# Shaping a minibinder for a Paenibacillus DUF2313 protein

The target is a DUF2313 domain-containing protein from Paenibacillus, or possibly one domain of it: MYPTIQIPFEFTPFSVMSKTEAKEYYEWFLSIIPQRIELLQEYVELSGSHVQLDFSQDSLISLWEWFIPRIEQKKKTIEEIKEELDLVPDWMRPEVEQNVLKFSRDTETQIIDIGIYFSSVLIHSSNKLKWVVINKPRNHVDVNQPLLAGTGKIRLNPIRVVDVCTARALNDVGNINMLSDLYVWWREKLLNH

The starting design is a helical minibinder of 63 residues: MIKLVEKFLKNKKYKRAFEKAISINLTEFAKYLSKVLSSSSSEKDLEENIKILFLDFGIDIDD

Co-folded model of the target and the binder:
Amino acid sequence: MYPTIQIPFEFTPFSVMSKTEAKEYYEWFLSIIPQRIELLQEYVELSGSHVQLDFSQDSLISLWEWFIPRIEQKKKTIEEIKEELDLVPDWMRPEVEQNVLKFSRDTETQIIDIGIYFSSVLIHSSNKLKWVVINKPRNHVDVNQPLLAGTGKIRLNPIRVVDVCTARALNDVGNINMLSDLYVWWREKLLNH
Amino acid sequence: MIKLVEKFLKNKKYKRAFEKAISINLTEFAKYLSKVLSSSSSEKDLEENIKILFLDFGIDIDD
Repeated sequence: MYPTIQIPFEFTPFSVMSKTEAKEYYEWFLSIIPQRIELLQEYVELSGSHVQLDFSQDSLISLWEWFIPRIEQKKKTIEEIKEELDLVPDWMRPEVEQNVLKFSRDTETQIIDIGIYFSSVLIHSSNKLKWVVINKPRNHVDVNQPLLAGTGKIRLNPIRVVDVCTARALNDVGNINMLSDLYVWWREKLLNH
Repeated sequence: MIKLVEKFLKNKKYKRAFEKAISINLTEFAKYLSKVLSSSSSEKDLEENIKILFLDFGIDIDD
């Protein structure tokens, strides 16, 4: 079982956090980064893997190779599927009706830690990359979430981006370069836009 | 907000971006589109949030 993430205070959904609640969450999130990377490294080692989380681009390749076969899915409830159907345009409904699987809790937690590590590799590569948070506007899709910023206005939500990358991996299981390619693309976007 | 997405599909750049995101992974695109729709309260907000979603799929609509 993969180590869980425990928030030591009451969690308020991001879209309705006060500024004080957002600051508390953000500072806590930054504080656990070293611990989560250490836990990820330890878990990978216990599985018998040679992956070293040394903040290199190459480590993203070996980490992804380790992760792909360990992606776990479970069934959505009927209520979960209905909720998703209510939120999409009619032309998307057939595909949503057929999407009966979601990531397991262990896989979701691993996605968070891989997102944290992915961000840390980016930050290691350039002193222009840093963690930030957007508090306004309140309806920004990433409001009050920890994000990466570079030299411009583009922001990276690394947990969401790795979640998308994990979903893509289900249809391309031999592609161990996906996360490293994502790193190259996002590094260029953050530093040059 | 769903009706506003249909309005964006009339724009050629947005239509192509929707088509590309769907071809990458319709299921995950639908998941995050639903979050964008629930978090947006105006056409401007929706457009900004949809562009962020496209970036998460590796699509820069302003290219």

The site includes a helical stretch with Trp91, Met92 and Glu95, a loop around Asn139 and Val141, a helix running from Arg160 past Asp163 to Arg168, and another bearing Trp185 and Lys189. Residues numbered above 63 always belong to the target. All structures and effects described here are model predictions, untested by experiment.

Each candidate is made from the current lead, initially the starting design, and compared with it.

## The binder's loops

Problem: What happens when the binder's asparagine 25 goes to tyrosine and serine 39 to glycine?

Solution: The candidate is predicted to bind worse and is set aside. Asn25, in the loop before helix 3, hydrogen-bonds to the backbone of target Ala167. The bulkier tyrosine gives that up to lie against Arg168 and bond with it. Position 39 only grazes target Asn139 either way, but glycine tends to loosen a helix, so either change could be responsible.

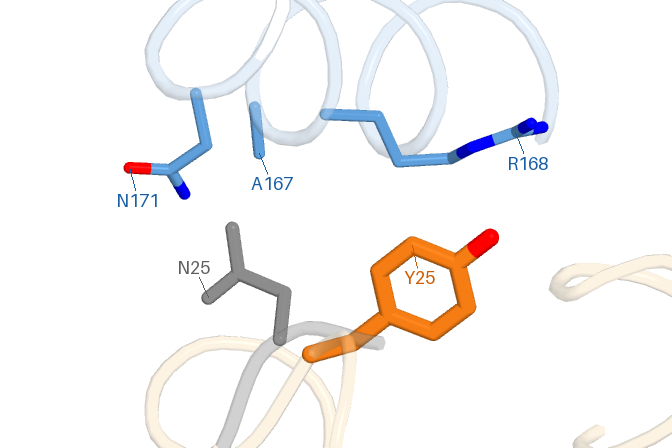
Asparagine 25 to tyrosine beside target Ala167, Arg168 and Asn171, with the old side chain gray, the new one orange and target residues blue. Throughout, dashed lines are the polar contacts of just the one model drawn; the text counts only contacts that most of the models share.

Problem: How does aspartate 60 to asparagine, in the binder's tail, affect the design?

Solution: Predicted affinity falls, and Asp60 stays. The aspartate rests against target Lys189 and forms a salt bridge with it. Asparagine is similar in shape but uncharged, and holds no lasting contact with the target, which suggests that the charge is what matters.

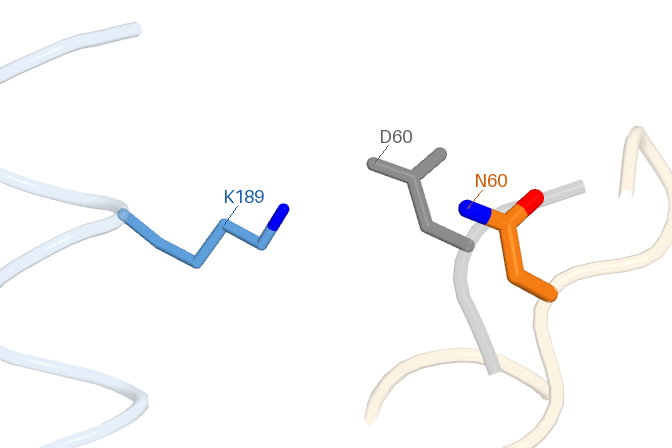
Aspartate 60 to asparagine near target Lys189.

## Helix 3 and its neighbours

Problem: What follows from tyrosine 32 to leucine together with leucine 33 to arginine, both in helix 3?

Solution: Computed binding goes down, so neither is kept. Tyr32 lies against target Arg160 and Val164 and hydrogen-bonds to Asp163, whereas leucine, shorter and without a hydroxyl, retains only Arg160. Next door, Leu33 sits on target Met92, but arginine merely brushes that largely nonpolar patch. Nearby contacts also shift, and a new salt bridge from binder Lys31 to target Glu84 evidently does not compensate.

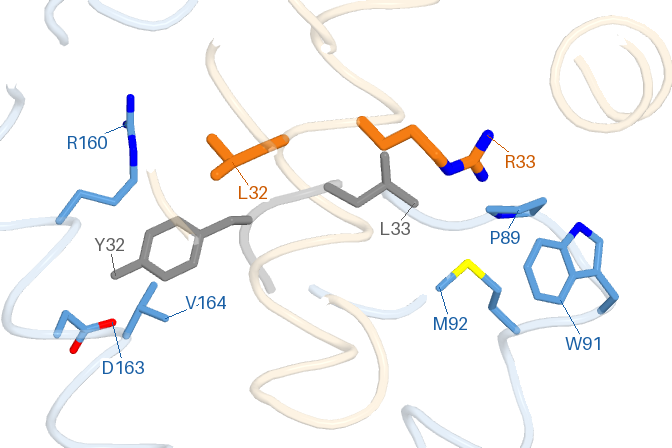
Tyrosine 32 to leucine and leucine 33 to arginine, with target Pro89, Trp91, Met92, Arg160, Asp163 and Val164.

Problem: How does a candidate fare with alanine 30 to lysine in helix 3 and asparagine 49 to glutamate in helix 4?

Solution: It is expected to be a much weaker binder and is dropped. No reliable bound arrangement emerges, so only the old contacts offer clues. Ala30 lies just within reach of target Val88 and Met92, where a long, charged chain may fit poorly. Asn49 hydrogen-bonds to the backbone of target Asn139 and Val141, and glutamate lacks its amide hydrogen donor.

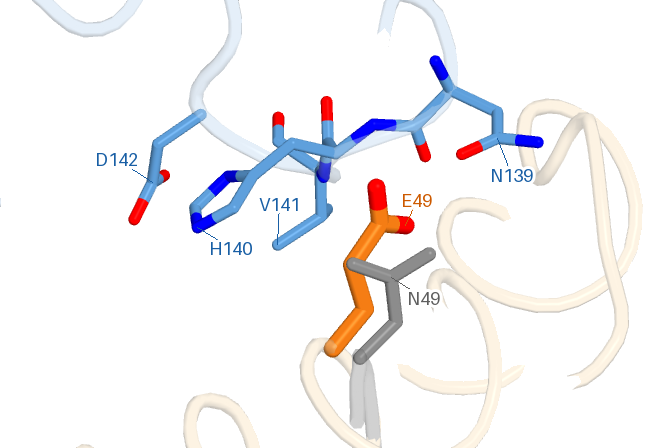
Asparagine 49 to glutamate, laid onto the earlier design's pose beside target Asn139, His140, Val141 and Asp142.

Problem: What does leucine 33 to aspartate do on its own?

Solution: The change is predicted to be deleterious, and leucine remains. Aspartate loses the contact with target Met92 and finds no steady replacement, although binder Thr27 now meets Glu84. With arginine also appearing in a weaker candidate, the likely lesson is that this spot suits a hydrophobic side chain better than a charged one.

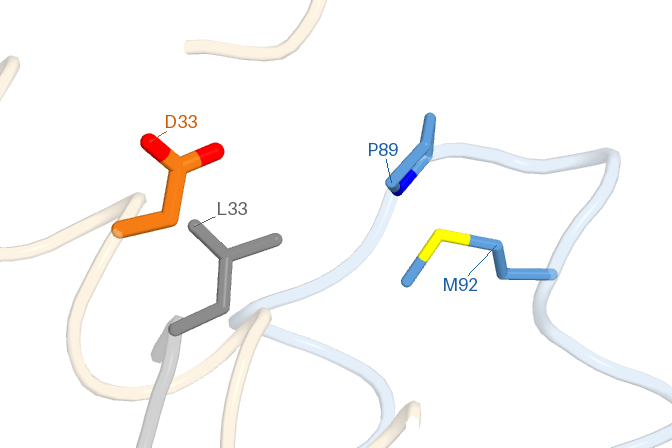
Leucine 33 to aspartate near target Pro89 and Met92.

Problem: What is the effect of isoleucine 24 to glutamine in helix 2, paired with valine 36 to phenylalanine in helix 3?

Solution: Predicted affinity drops, leaving the current lead in place. Ile24 leans on target Arg168, whose long stem can support a nonpolar partner, while glutamine only skims Arg168 and Asn171. Val36 touches target Val141, but the larger phenylalanine makes no consistent target contact. Both positions lose packing, and their shares of the cost cannot be separated.

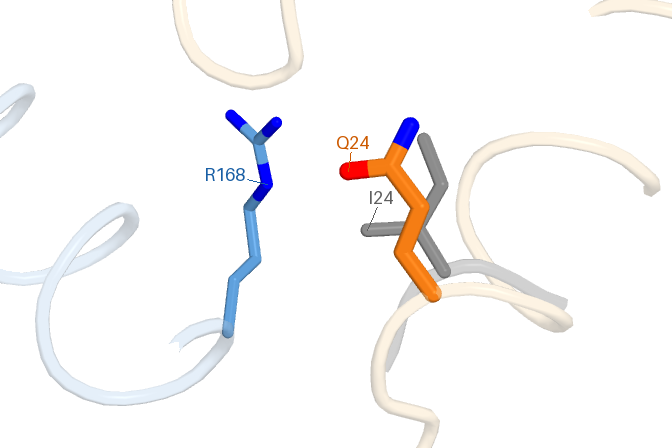
Isoleucine 24 to glutamine beside target Arg168.

## Along helix 4

Problem: What comes of isoleucine 52 to methionine with aspartate 56 to asparagine?

Solution: Computed binding goes down sharply, and the pair is discarded. In the current lead, Ile52 fits against target His140 and Val141, while Asp56 touches Val161 and forms a salt bridge with Arg160. Methionine is more flexible than isoleucine, and asparagine removes the charge. The candidate cannot be placed on the target with confidence, so the cause is uncertain.

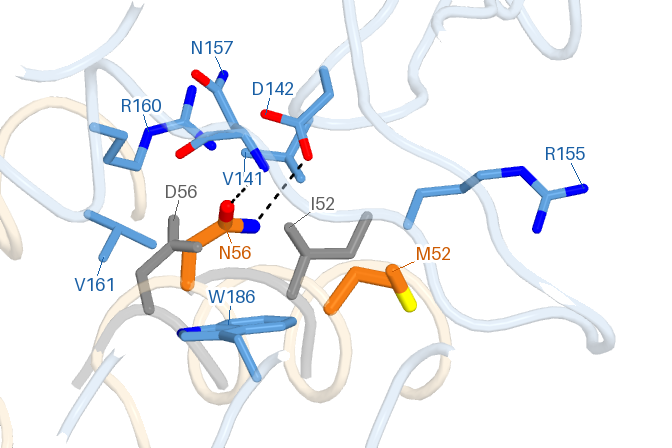
Aspartate 56 to asparagine and isoleucine 52 to methionine, with target Val141, Asp142, Arg155, Asn157, Arg160, Val161 and Trp186.

Problem: How does the binder respond to aspartate 45 to glutamine and asparagine 49 to aspartate?

Solution: It is predicted to bind worse, and neither change is adopted. Asp45 hydrogen-bonds to target Asn139, and Asn49 bonds to the backbone of the same loop. Their replacements make only glancing contact, and binder Ile52 loses touch with His140. Aspartate cannot donate a hydrogen bond as asparagine can, which may help explain the looser hold.

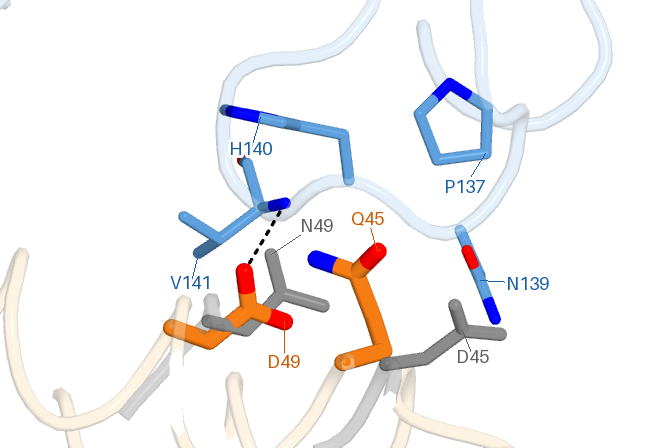
Asparagine 49 to aspartate and aspartate 45 to glutamine, with target Pro137, Asn139, His140 and Val141.

## Around the target's Glu95, Lys189 and Asp163

Problem: What does leucine 26 to lysine, at the start of helix 3, do?

Solution: Predicted affinity rises, and this candidate becomes the current lead. Both side chains lie against target Glu95, so the contacts alone do not explain the gain. Lysine probably suits the spot because it keeps a hydrocarbon stem for packing while bringing a positive charge near the acid.

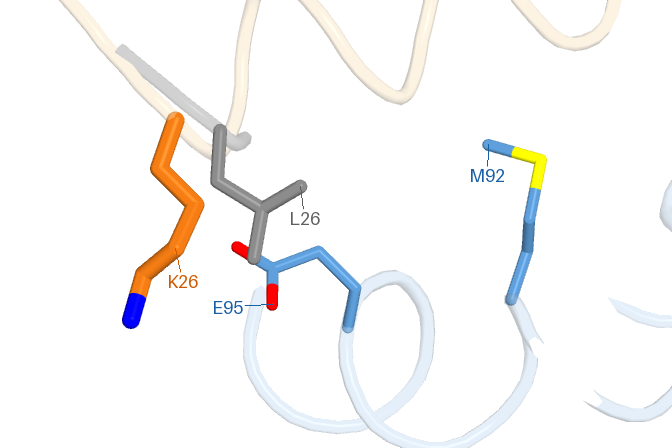
Leucine 26 to lysine beside target Met92 and Glu95.

Problem: What about aspartate 63 to glutamate, at the binder's very end?

Solution: The change is predicted to be neutral and is not carried forward. Either acid forms a salt bridge with target Lys189, and a flexible chain end can presumably absorb the extra length.

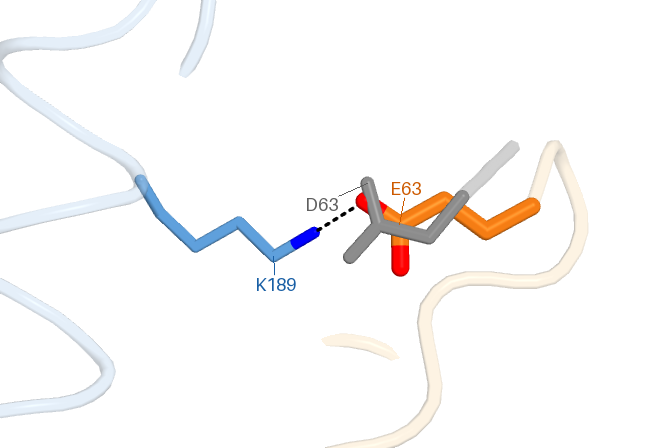
Aspartate 63 to glutamate near target Lys189.

Problem: What results from threonine 27 to alanine and glutamate 28 to lysine in helix 3?

Solution: The candidate is expected to be a much stronger binder and takes over as the current lead. Glu28 sits close to target Asp163, placing two negative charges together. Lysine turns that into a salt bridge and still rests on Ala167. Alanine keeps threonine's contact with target Asn99 and generally favors a helix. The charge reversal is the more obvious explanation, though neither change is tried alone.

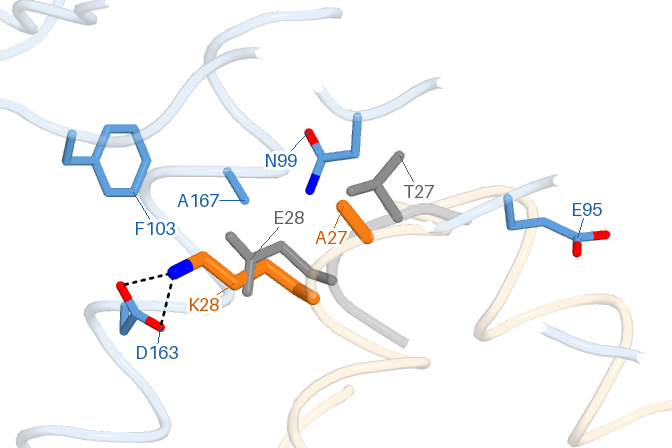
Glutamate 28 to lysine and threonine 27 to alanine, with target Glu95, Asn99, Phe103, Asp163 and Ala167.

## The Val141 loop and the edges of the site

Problem: How does asparagine 49 to aspartate fare alongside isoleucine 52 to tyrosine?

Solution: Predicted affinity falls steeply, and the current lead stands. Asp49 again lacks the backbone bonds to target Asn139 and Val141. Tyr52 abandons isoleucine's seat on His140 and Val141 and bonds to the backbone of Lys153 instead, while binder Ile22 picks up Trp91. Loosening both holds on the loop plausibly outweighs these gains.

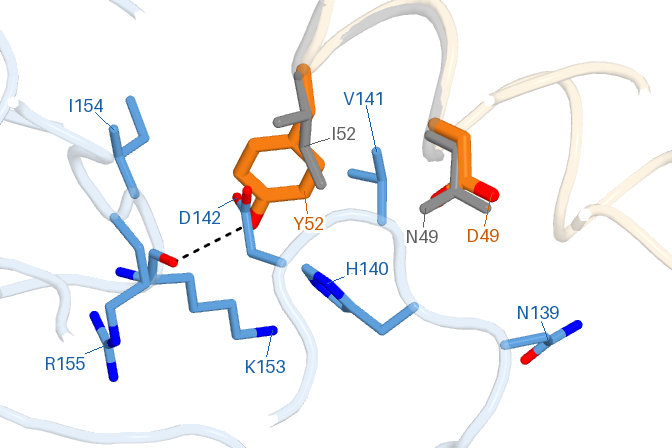
Isoleucine 52 to tyrosine and asparagine 49 to aspartate, with target Asn139, His140, Val141, Asp142, Lys153, Ile154 and Arg155.

Problem: What happens with serine 39 to isoleucine in helix 3 and aspartate 56 to serine in helix 4?

Solution: The pair is predicted to be beneficial and is carried into the current lead. Ser39 hardly reaches the target loop, whereas isoleucine settles against the nonpolar Val141. Ser56 gives up the Val161 contact and trades the salt bridge with Arg160 for a hydrogen bond. The added packing may drive the gain, but that is not isolated. A negative charge at 56 is evidently dispensable here, so its loss alone may not explain the earlier asparagine candidate.

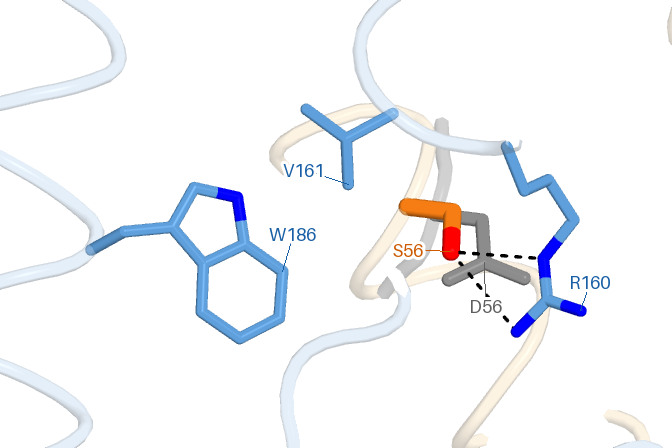
Aspartate 56 to serine beside target Arg160, Val161 and Trp186.

Problem: What is the effect of serine 38 to lysine in helix 3?

Solution: Computed binding is essentially unchanged, so serine stays. It has no regular target partner, while lysine reaches Leu87, and binder Asp45 also nestles against Asn139. Leucine offers the new charge nothing to pair with, which may be why the extra contact counts for little.

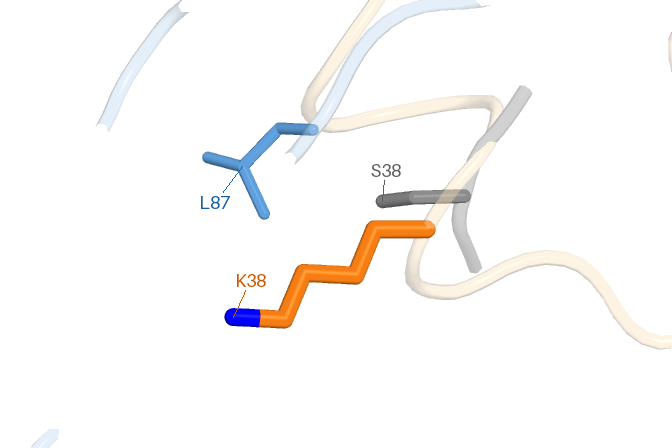
Serine 38 to lysine near target Leu87.

Problem: How do aspartate 45 to glutamine and glycine 58 to proline, just past helix 4, play out?

Solution: The candidate is predicted to bind about as well, and is not adopted. Gln45 touches target Asn139 but loses the hydrogen bond. Proline's ring lies against Leu182 and Trp185, where glycine only grazes the tryptophan, and binder Val36 and Ser56 gain contacts with Val141 and Val161. Gains and losses may cancel, or each may be small.

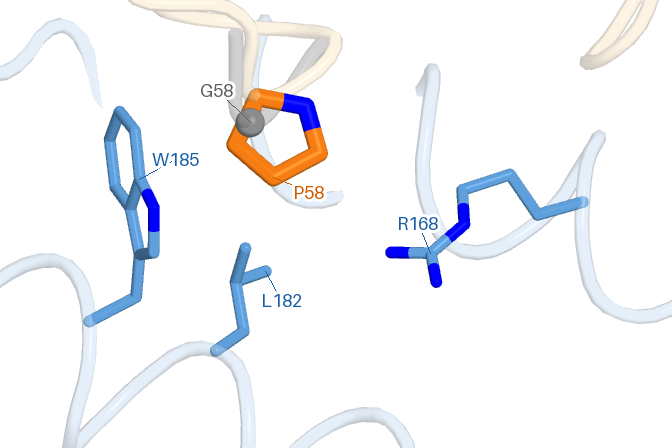
Glycine 58 to proline beside target Arg168, Leu182 and Trp185.

## The assembled interface

The best design overall is: MIKLVEKFLKNKKYKRAFEKAISINKAKFAKYLSKVLSISSSEKDLEENIKILFLSFGIDIDD

It carries leucine 26 to lysine, threonine 27 to alanine, glutamate 28 to lysine, serine 39 to isoleucine and aspartate 56 to serine. It is predicted to bind far better than the starting design, with a confidently modelled interface in which Lys26 now forms a salt bridge with target Glu95.

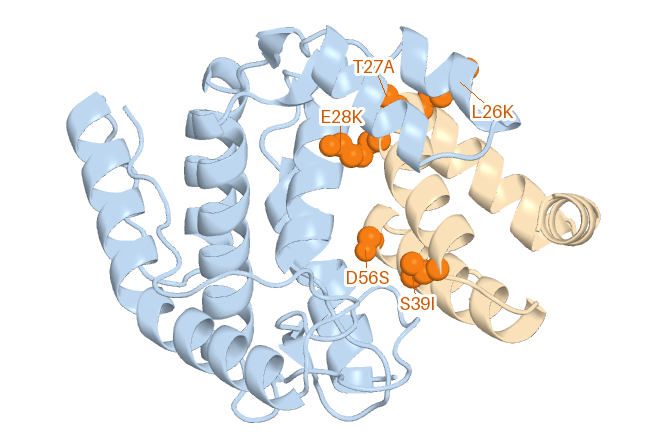
The final complex, with the target pale blue, the binder pale orange and side chains that differ from the start as orange spheres.

## What the target wants

The predictions favor matched charges: lysines at binder positions 26 and 28 facing target Glu95 and Asp163, and an acid at 60 facing Lys189. Either acid serves at 63, and a small polar serine can meet Arg160 from 56.

They also appear to favor branched hydrophobic side chains at 39 and 52 against Val141, with Asn49 bonding to that loop's backbone. Ile24 on Arg168, Asn25 on the Ala167 backbone and Tyr32 bonded to Asp163 look worth keeping, though all this evidence comes from paired changes. Leucine remains the preferred choice at 33, even though its Met92 contact does not persist in the final model.

The predictions argue against an acid facing Asp163, a charge at 33 and removing the charge at 60. More tentatively, they disfavor acids at 49 and aromatic rings at 36 or 52. Extra contacts at the rim, from 38 or 58, bring no clear predicted gain in the candidates tried.